The target is the flagellar protein FliJ from Pseudomonadota, a component of the apparatus that exports flagellar building blocks.

Target sequence: MTRRDQIQSLGTLVDLRSLEVDKLQTELARQQATRARYQANLERLQALAEGSGASGNPPAGRLAPALALNCGQYKQAVFAMADTHRTDLQLHEANMAVSQRNLAQAWTRRELLGKVLEQQQDALAREQDRAARKREDDIATQSWLAGRA

The site spans helical stretches from E27 to L48 and from L67 to D88, together with the loop between them. Target residues L45, L48, Y74, A77, V78 and M81 form a largely hydrophobic patch, while R30, R37, R44 and D88 supply charges. The binder is a 73-residue minibinder that meets this surface mainly through two helices.

Starting binder sequence: SLERRLSALEPKLQFYRRMLKFLKIFEKKVKKYRKKNPDPDEAPEEFLSVFISIVEDKIEFIEDDIKKLKEAL

A model of the two together, with the target as the first chain:
Amino acid sequence: MTRRDQIQSLGTLVDLRSLEVDKLQTELARQQATRARYQANLERLQALAEGSGASGNPPAGRLAPALALNCGQYKQAVFAMADTHRTDLQLHEANMAVSQRNLAQAWTRRELLGKVLEQQQDALAREQDRAARKREDDIATQSWLAGRA
Amino acid sequence: SLERRLSALEPKLQFYRRMLKFLKIFEKKVKKYRKKNPDPDEAPEEFLSVFISIVEDKIEFIEDDIKKLKEAL
Repeated sequence: MTRRDQIQSLGTLVDLRSLEVDKLQTELARQQATRARYQANLERLQALAEGSGASGNPPAGRLAPALALNCGQYKQAVFAMADTHRTDLQLHEANMAVSQRNLAQAWTRRELLGKVLEQQQDALAREQDRAARKREDDIATQSWLAGRA
Repeated sequence: SLERRLSALEPKLQFYRRMLKFLKIFEKKVKKYRKKNPDPDEAPEEFLSVFISIVEDKIEFIEDDIKKLKEAL
């Protein structure tokens, strides 16, 4: 395998690793947006459960008695949802930690391949410089010899 | 393990869909009562609107999880 072939193969592999990094970054961004929604909704649930505004003492005194059961069911649902949201947020944060670790590993693999590619490109450039200097020396020698009579 | 995770999510989705159905029925009853008994100082139905939106978000999260698991199978 020639050095030019190695550079081409490494370049393709770096491109594939870059696509994987991009994919993992996109997934992490979606997870962060979901976490933000969970956090905001947990805060809203806590306010509903603690009775901030109208939710803490539902307007049962201003509603028909037939709605008293529905108000009770509503309150139970709010408390249950707050509890499950807290657990779901913790699970989501754990999943994000795994995703962050996977991204770091993919990033490192791409960086290492990029360094190897750079080294091969530098080696090719040095080979081309040596060849160019040799051609210049050969031309100068030929010109000198041709000028001898 | 993916099949086990899917089987755990489907009952949760149905539970929250039933809860949403209840909440929307309750919201209609409260709005109907308020229309017949208007009171400018009365506490609004804001708590139901807020909670309904939260339940809708939860359903969306579960639906997204189910979709991702089915794509991995």

All structures and binding effects described here are computed, and none has been measured. Each round makes changes to the incumbent, the best binder so far, and is compared with it.

## Round 1

With F51H, D57E and F61L, predicted affinity decreases sharply, and the starting design remains the incumbent. The variant cannot be placed reliably, so only the original contacts offer clues. Binder F51 lies across the hydrophobic patch, D57 bonds to target R37 and N41, and F61 rests on target T34, R37 and Y38. Polar histidine may suit the patch poorly, but its effect cannot be isolated.

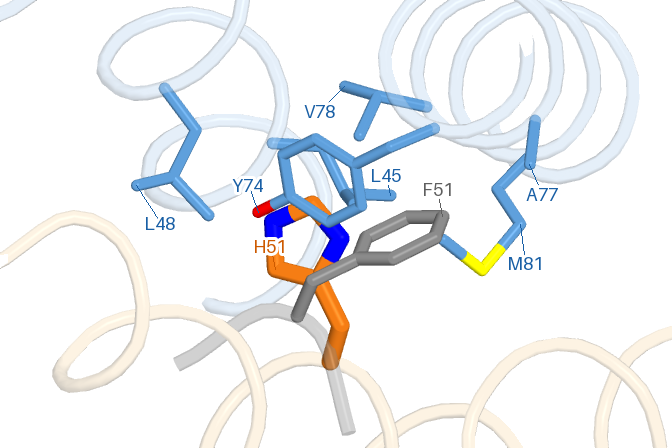
F51H is shown with the old side chain in gray, the new in orange, and target residues including L45, Y74 and M81 in blue. Dashes in these pictures mark polar contacts in a single prediction; a bond that most other predictions lack is treated as absent in the text.

## Round 2

F26V, D39T, F47E and F51S bring a large decrease in predicted affinity and are discarded. Again no dependable pose emerges. The changes remove aromatic rings from binder positions facing target L67, L48 and Y74, along with the charge that pairs with target R62. The combined loss of nonpolar surface is a plausible cause.

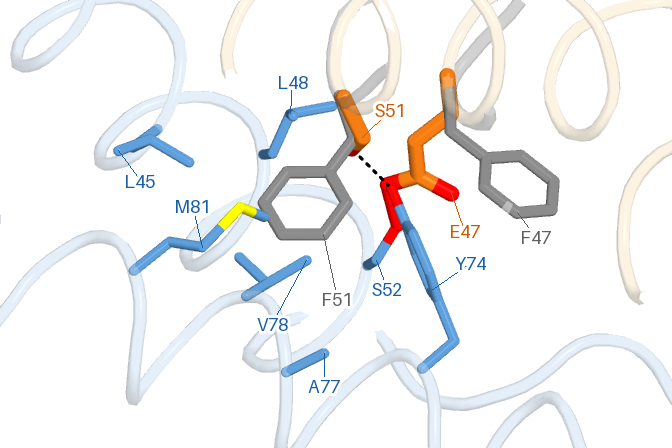
F51S and F47E appear with target L45, L48, Y74 and M81.

## Round 3

Predicted affinity increases with F47Q, F61I, D64E and K68Q, and this variant becomes the incumbent. Binder Q47 keeps contact with target L48 but gives up P59, while I61 retains the phenylalanine's partners. On the second helix, E64 forms a salt bridge to target R37 that the shorter aspartate lacked. Q68 settles against target R30, which also gains a salt bridge from binder D65. A longer acid and one less positive charge plausibly suit these arginines, although no single change can be credited.

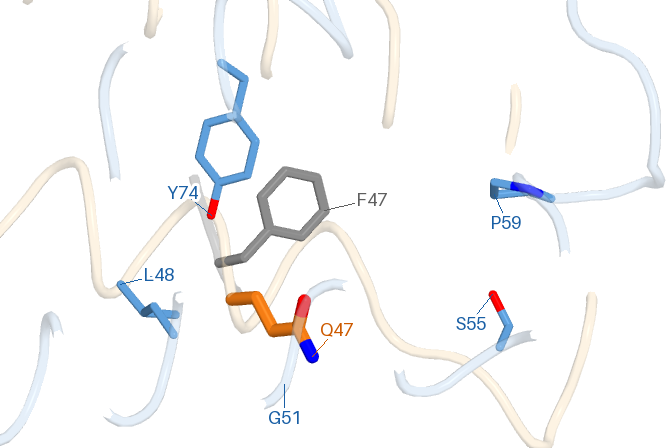
F47Q is drawn with target L48, P59 and Y74.

## Round 4

K29L, F51H and Q68I decrease predicted affinity, leaving the incumbent in place. Binder L29 cannot make the lysine's hydrogen bond to target N70. H51 hydrogen-bonds to target Y74 but loses L45 and A77, while I68 still meets target R30. The new bond may be poor compensation for placing a polar ring among hydrophobic side chains.

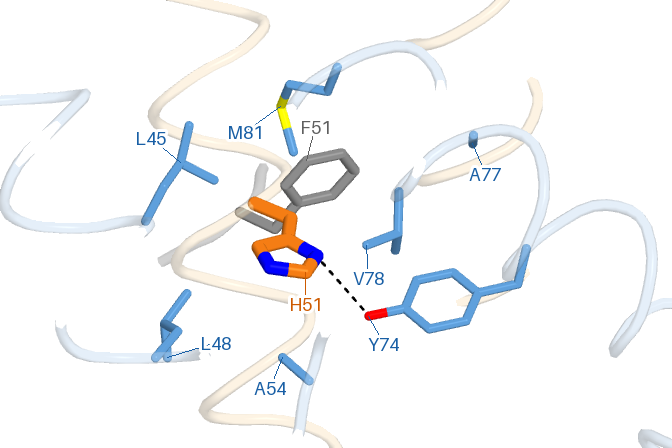
F51H is shown among target L45, L48, Y74, A77, V78 and M81.

## Round 5

M19L, P40G and E60S increase predicted affinity, and all are carried forward. Binder L19 only grazes target A77, loop position 40 has no lasting contact before or after, and S60 replaces a salt bridge to target R37 with a hydrogen bond. These contacts do not explain the gain. Elsewhere, binder P44 now meets target Y74 and binder I54 reaches target M81, perhaps because a more flexible loop lets the binder settle closer.

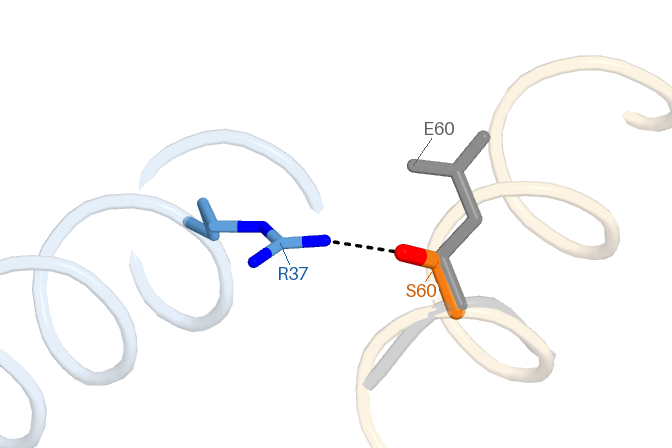
E60S appears beside target R37.

## Round 6

A large decrease in predicted affinity follows K29P, L48E and E64D, which are not retained. Proline in the binder's first helix removes the hydrogen bond to target N70 and probably distorts the backbone. The pose shifts, and binder F22 and F26 also lose N70. Binder E48 puts a charge where leucine lay against target Y74. D64 keeps the salt bridge to target R37, making it the less likely cause.

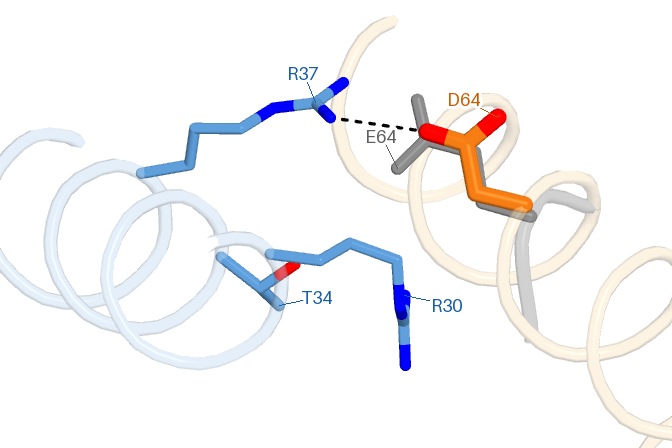
E64D is drawn with target R30, T34 and R37.

## Round 7

Under E42L, F51M, S53A and I61V, predicted affinity decreases, so the incumbent stands. Binder L42 finds target C71, but M51 loses target L45, A53 cannot hydrogen-bond to target R44, and the smaller V61 loses target T34 and only brushes R37 and Y38. Several modest losses along the second helix appear to outweigh the added contacts.

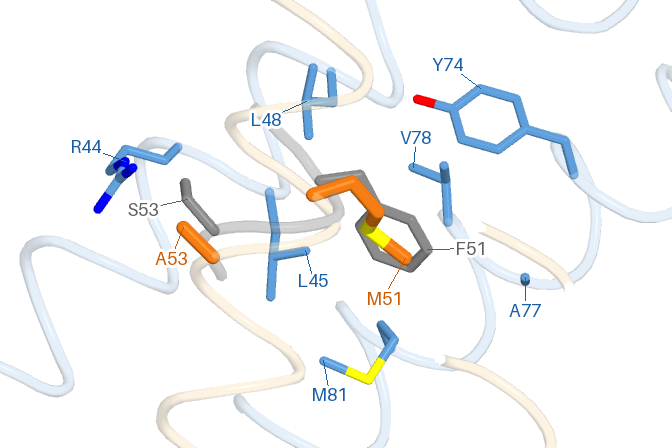
F51M and S53A are shown with target R44, L45, Y74 and M81.

## Round 8

Q47V, I54H, I61V and E64S sharply decrease predicted affinity and are dropped. The variant has no reliable pose. In the incumbent, binder I54 nestles among target N41, R44, L45 and M81, where a polar ring may fit badly. Serine also removes the charge that pairs with target R37, and the valines shorten side chains facing target L48 and Y38.

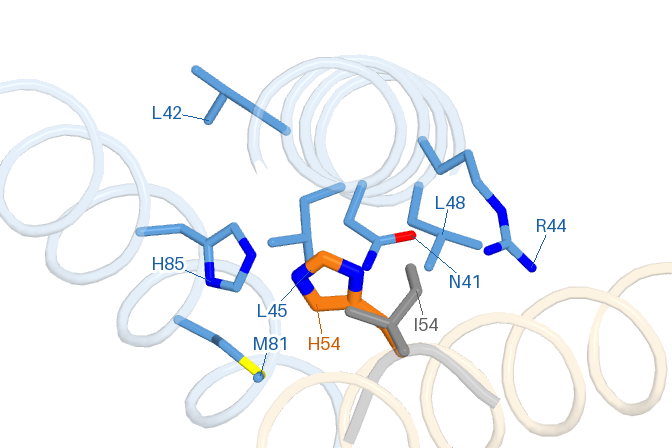
I54H, with the variant laid onto the incumbent's pose, appears among target N41, R44, L45 and M81.

## Round 9

Y33Q, N37Y and P44M leave predicted affinity essentially unchanged, and the incumbent is kept. Binder Q33 trades contact with target L63 for a hydrogen bond to the backbone of R62, while staying against L67. Binder Y37 makes no lasting contact, and M44 meets target Y74 as proline did. This edge of the interface seems tolerant.

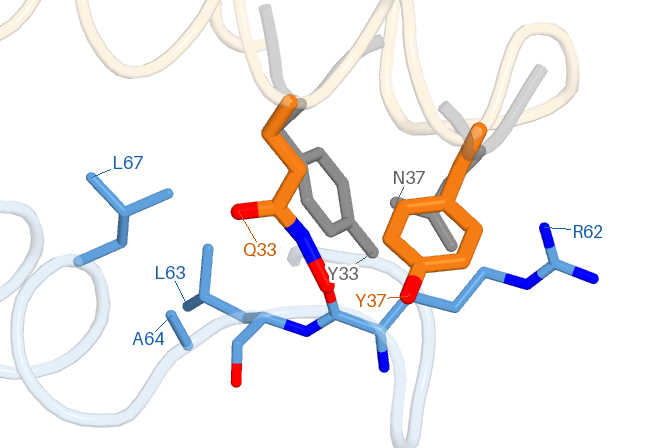
Y33Q and N37Y are drawn with target R62, L63, A64 and L67.

## Round 10

Predicted affinity decreases steeply with F26L, K29P, E42F and F51H, and none is adopted. Binder L26 loses target L67 and C71, P29 loses the bond to target N70, and F42 finds no steady partner. H51 retains only target V78. Both helices give up contacts, possibly compounded by proline disturbing the first.

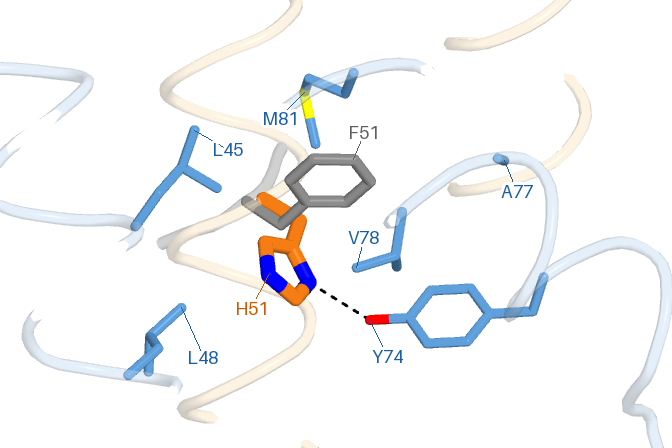
F51H appears with target L45, L48, Y74, V78 and M81.

## Round 11

L19Y, V50N, S60D and D65Y decrease predicted affinity and are set aside. Binder Y19 makes only glancing contacts, and N50 puts a polar amide against target L48. D60 loses the hydrogen bond to target R37, while Y65 exchanges a salt bridge to target R30 for a hydrogen bond to H92. Weaker engagement of these arginines may account for the decline.

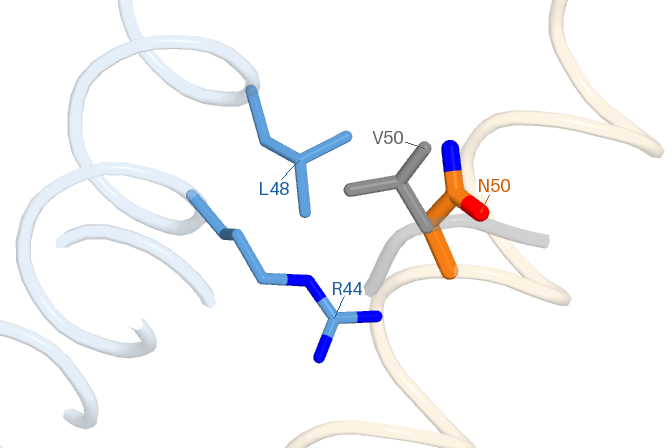
V50N is shown beside target R44 and L48.

## Round 12

The combination F22E, Y33M, K58E and S60E greatly decreases predicted affinity, so the incumbent holds. Binder E22 loses the ring's contacts with target N70 and Q73, and M33 loses target L63. At binder position 58, a salt bridge to target D88 becomes a close approach of like charges. That repulsion probably contributes, and the salt bridge E60 restores to target R37 does not rescue the variant.

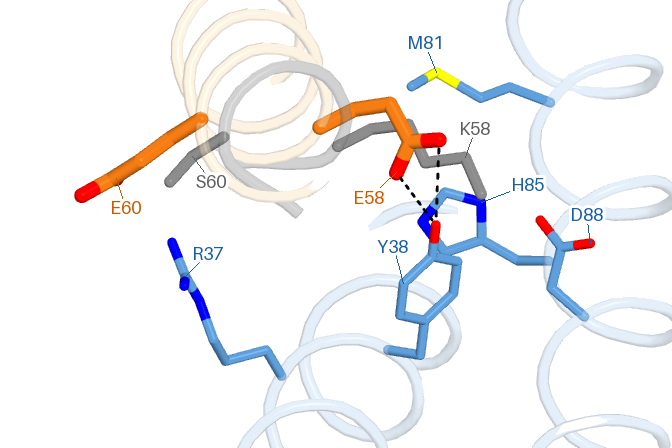
K58E and S60E are drawn with target R37, Y38, H85 and D88.

## Round 13

With F51M, I54F and E64A, predicted affinity decreases heavily, and the changes are rejected. No trustworthy pose is available. Phenylalanine is hydrophobic but may be too bulky for the space binder I54 fills beside target N41 and L45. The variant also lacks the ring at position 51 and the acid facing target R37, so the cause is uncertain.

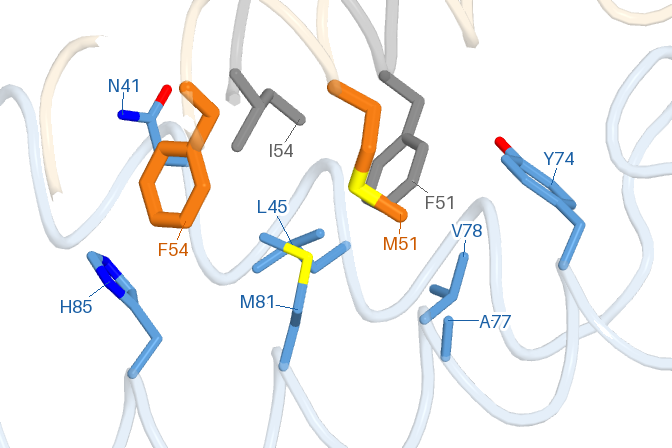
F51M and I54F appear among target N41, L45, Y74 and M81.

## Round 14

K12N, Y33F, V50Y and Q68E decrease predicted affinity and are not kept. Binder N12 gives up a marginal contact with target D88, and F33 preserves the tyrosine's partners. E68 forms a salt bridge to target R30 but approaches the like-charged E27. The bulky Y50 adds target R44 and may displace its neighbors, since binder P44 loses target Y74 and binder I54 loses target M81.

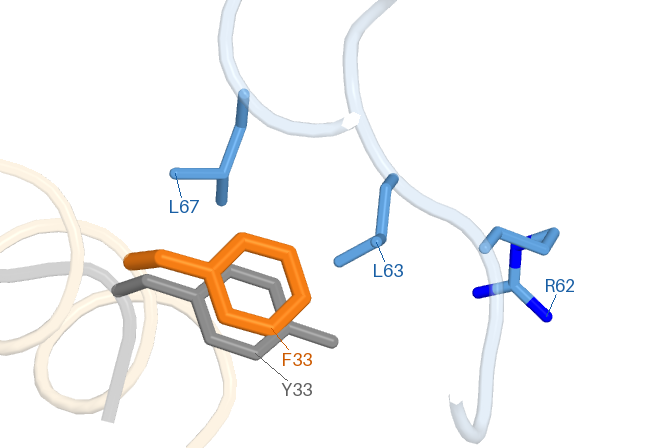
Y33F is shown with target R62, L63 and L67.

## Round 15

Predicted affinity holds roughly steady with L19F, E42D, K58F and Q68T, and the incumbent remains. Binder F58 forfeits the lysine's polar bonds but spreads over target Y38, M81, T84, H85 and D88, while F19 also reaches M81. D42 and T68 contribute little contact. Added packing may offset the lost salt bridge, which suggests position 58 need not be positive.

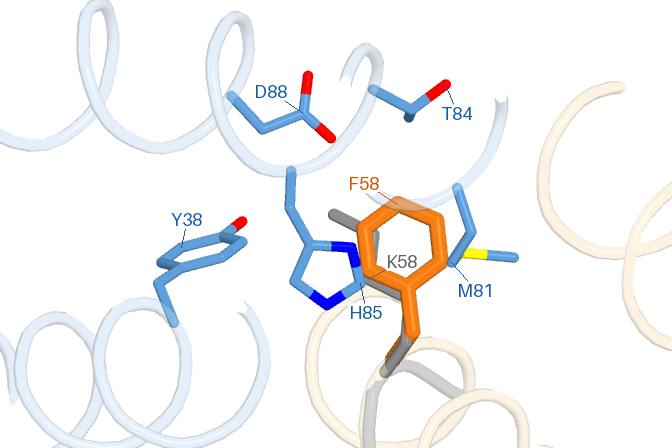
K58F is drawn with target Y38, M81, T84, H85 and D88.

## Round 16

Y16W, E42D and F51A produce no clear change in predicted affinity and are not carried forward. Binder A51 retains only faint contact with the hydrophobic patch, and D42 has no steady partner. However, W16 extends from target M81 to T84 and H85, binder L19 gains M81, and binder F22 and L23 gain target Y74. The first helix may compensate for the missing ring, so F51 is dispensable in at least this setting.

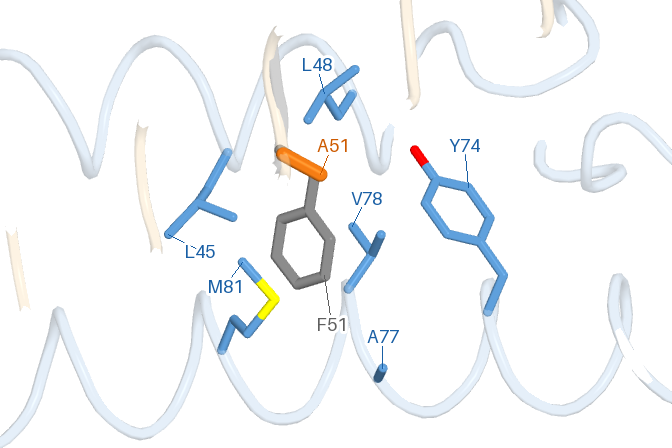
F51A appears among target L45, L48, Y74 and M81.

## Round 17

P44M, V50T, S53D and Q68K leave predicted affinity about level, so the incumbent stays. Binder M44 and T50 keep their respective contacts with target Y74 and L48, and D53 turns a hydrogen bond to target R44 into a salt bridge. K68 pairs with target E27 but sits close to the positive R30. The electrostatic gains and penalties may cancel.

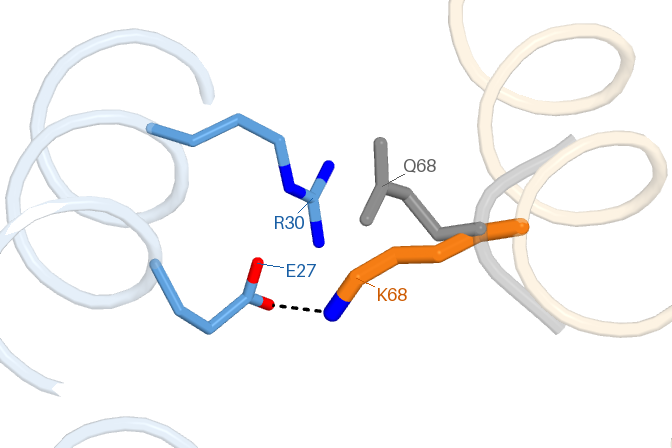
Q68K is shown with target E27 and R30.

## Round 18

V50E, S53W and I54H cause a large decrease in predicted affinity and are discarded. The variant cannot be positioned with confidence. The changes put a charge where binder V50 meets target L48, a large ring where S53 bonds to target R44, and histidine in place of the snug I54. Any of these could disrupt the fit.

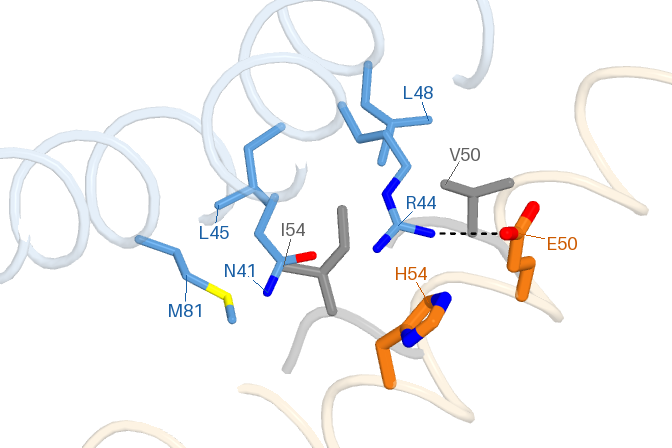
I54H and V50E are drawn with target N41, R44, L45, L48 and M81.

## What the predictions favor

The best design is the round 5 variant, carrying M19L, P40G, F47Q, E60S, F61I, D64E and K68Q. Its interface is modelled with confidence, and its predicted affinity exceeds that of the starting design.

Final binder sequence: SLERRLSALEPKLQFYRRLLKFLKIFEKKVKKYRKKNPDGDEAPEEQLSVFISIVEDKISIIEEDIKQLKEAL

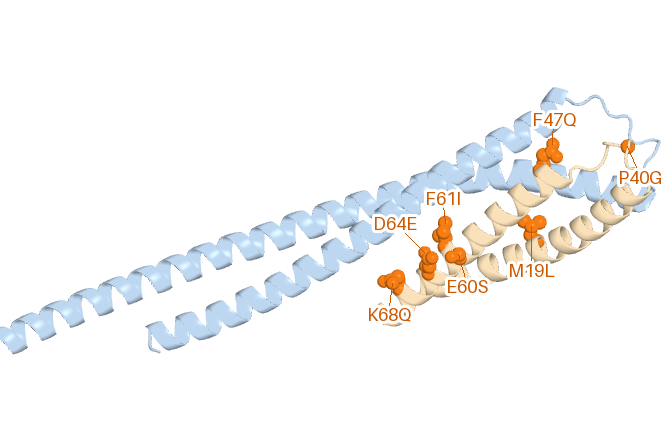
The final complex shows the target in pale blue, the binder in pale orange, and side chains that differ from the start as orange spheres.

Because changes always come in groups, preferences at single positions remain inferences. The predictions favor a hydrophobic center, with binder F26 against target L67 and Y74, binder L48 against Y74, and F51 and I54 covering the patch around target L45 and M81. Every replacement of I54 accompanies the loss of a reliable pose. Polar side chains at position 51 appear only in poorer variants, whereas alanine is tolerated alongside W16 and extra packing from the first helix.

Around this center, the predictions favor acids at binder positions 57, 64 and 65 facing target R37 and R30, and small polar side chains at 53 and 60. Isoleucine suits 61, a compact uncharged side chain suits 50, and neutral glutamine at 68 avoids repelling either target E27 or R30. Position 58 accepts lysine or phenylalanine, and positions 33 and 44 allow some variety. The changes to avoid are proline at 29, an acid at 58 beside target D88, rings at 54, and charges in place of the binder's hydrophobic contacts.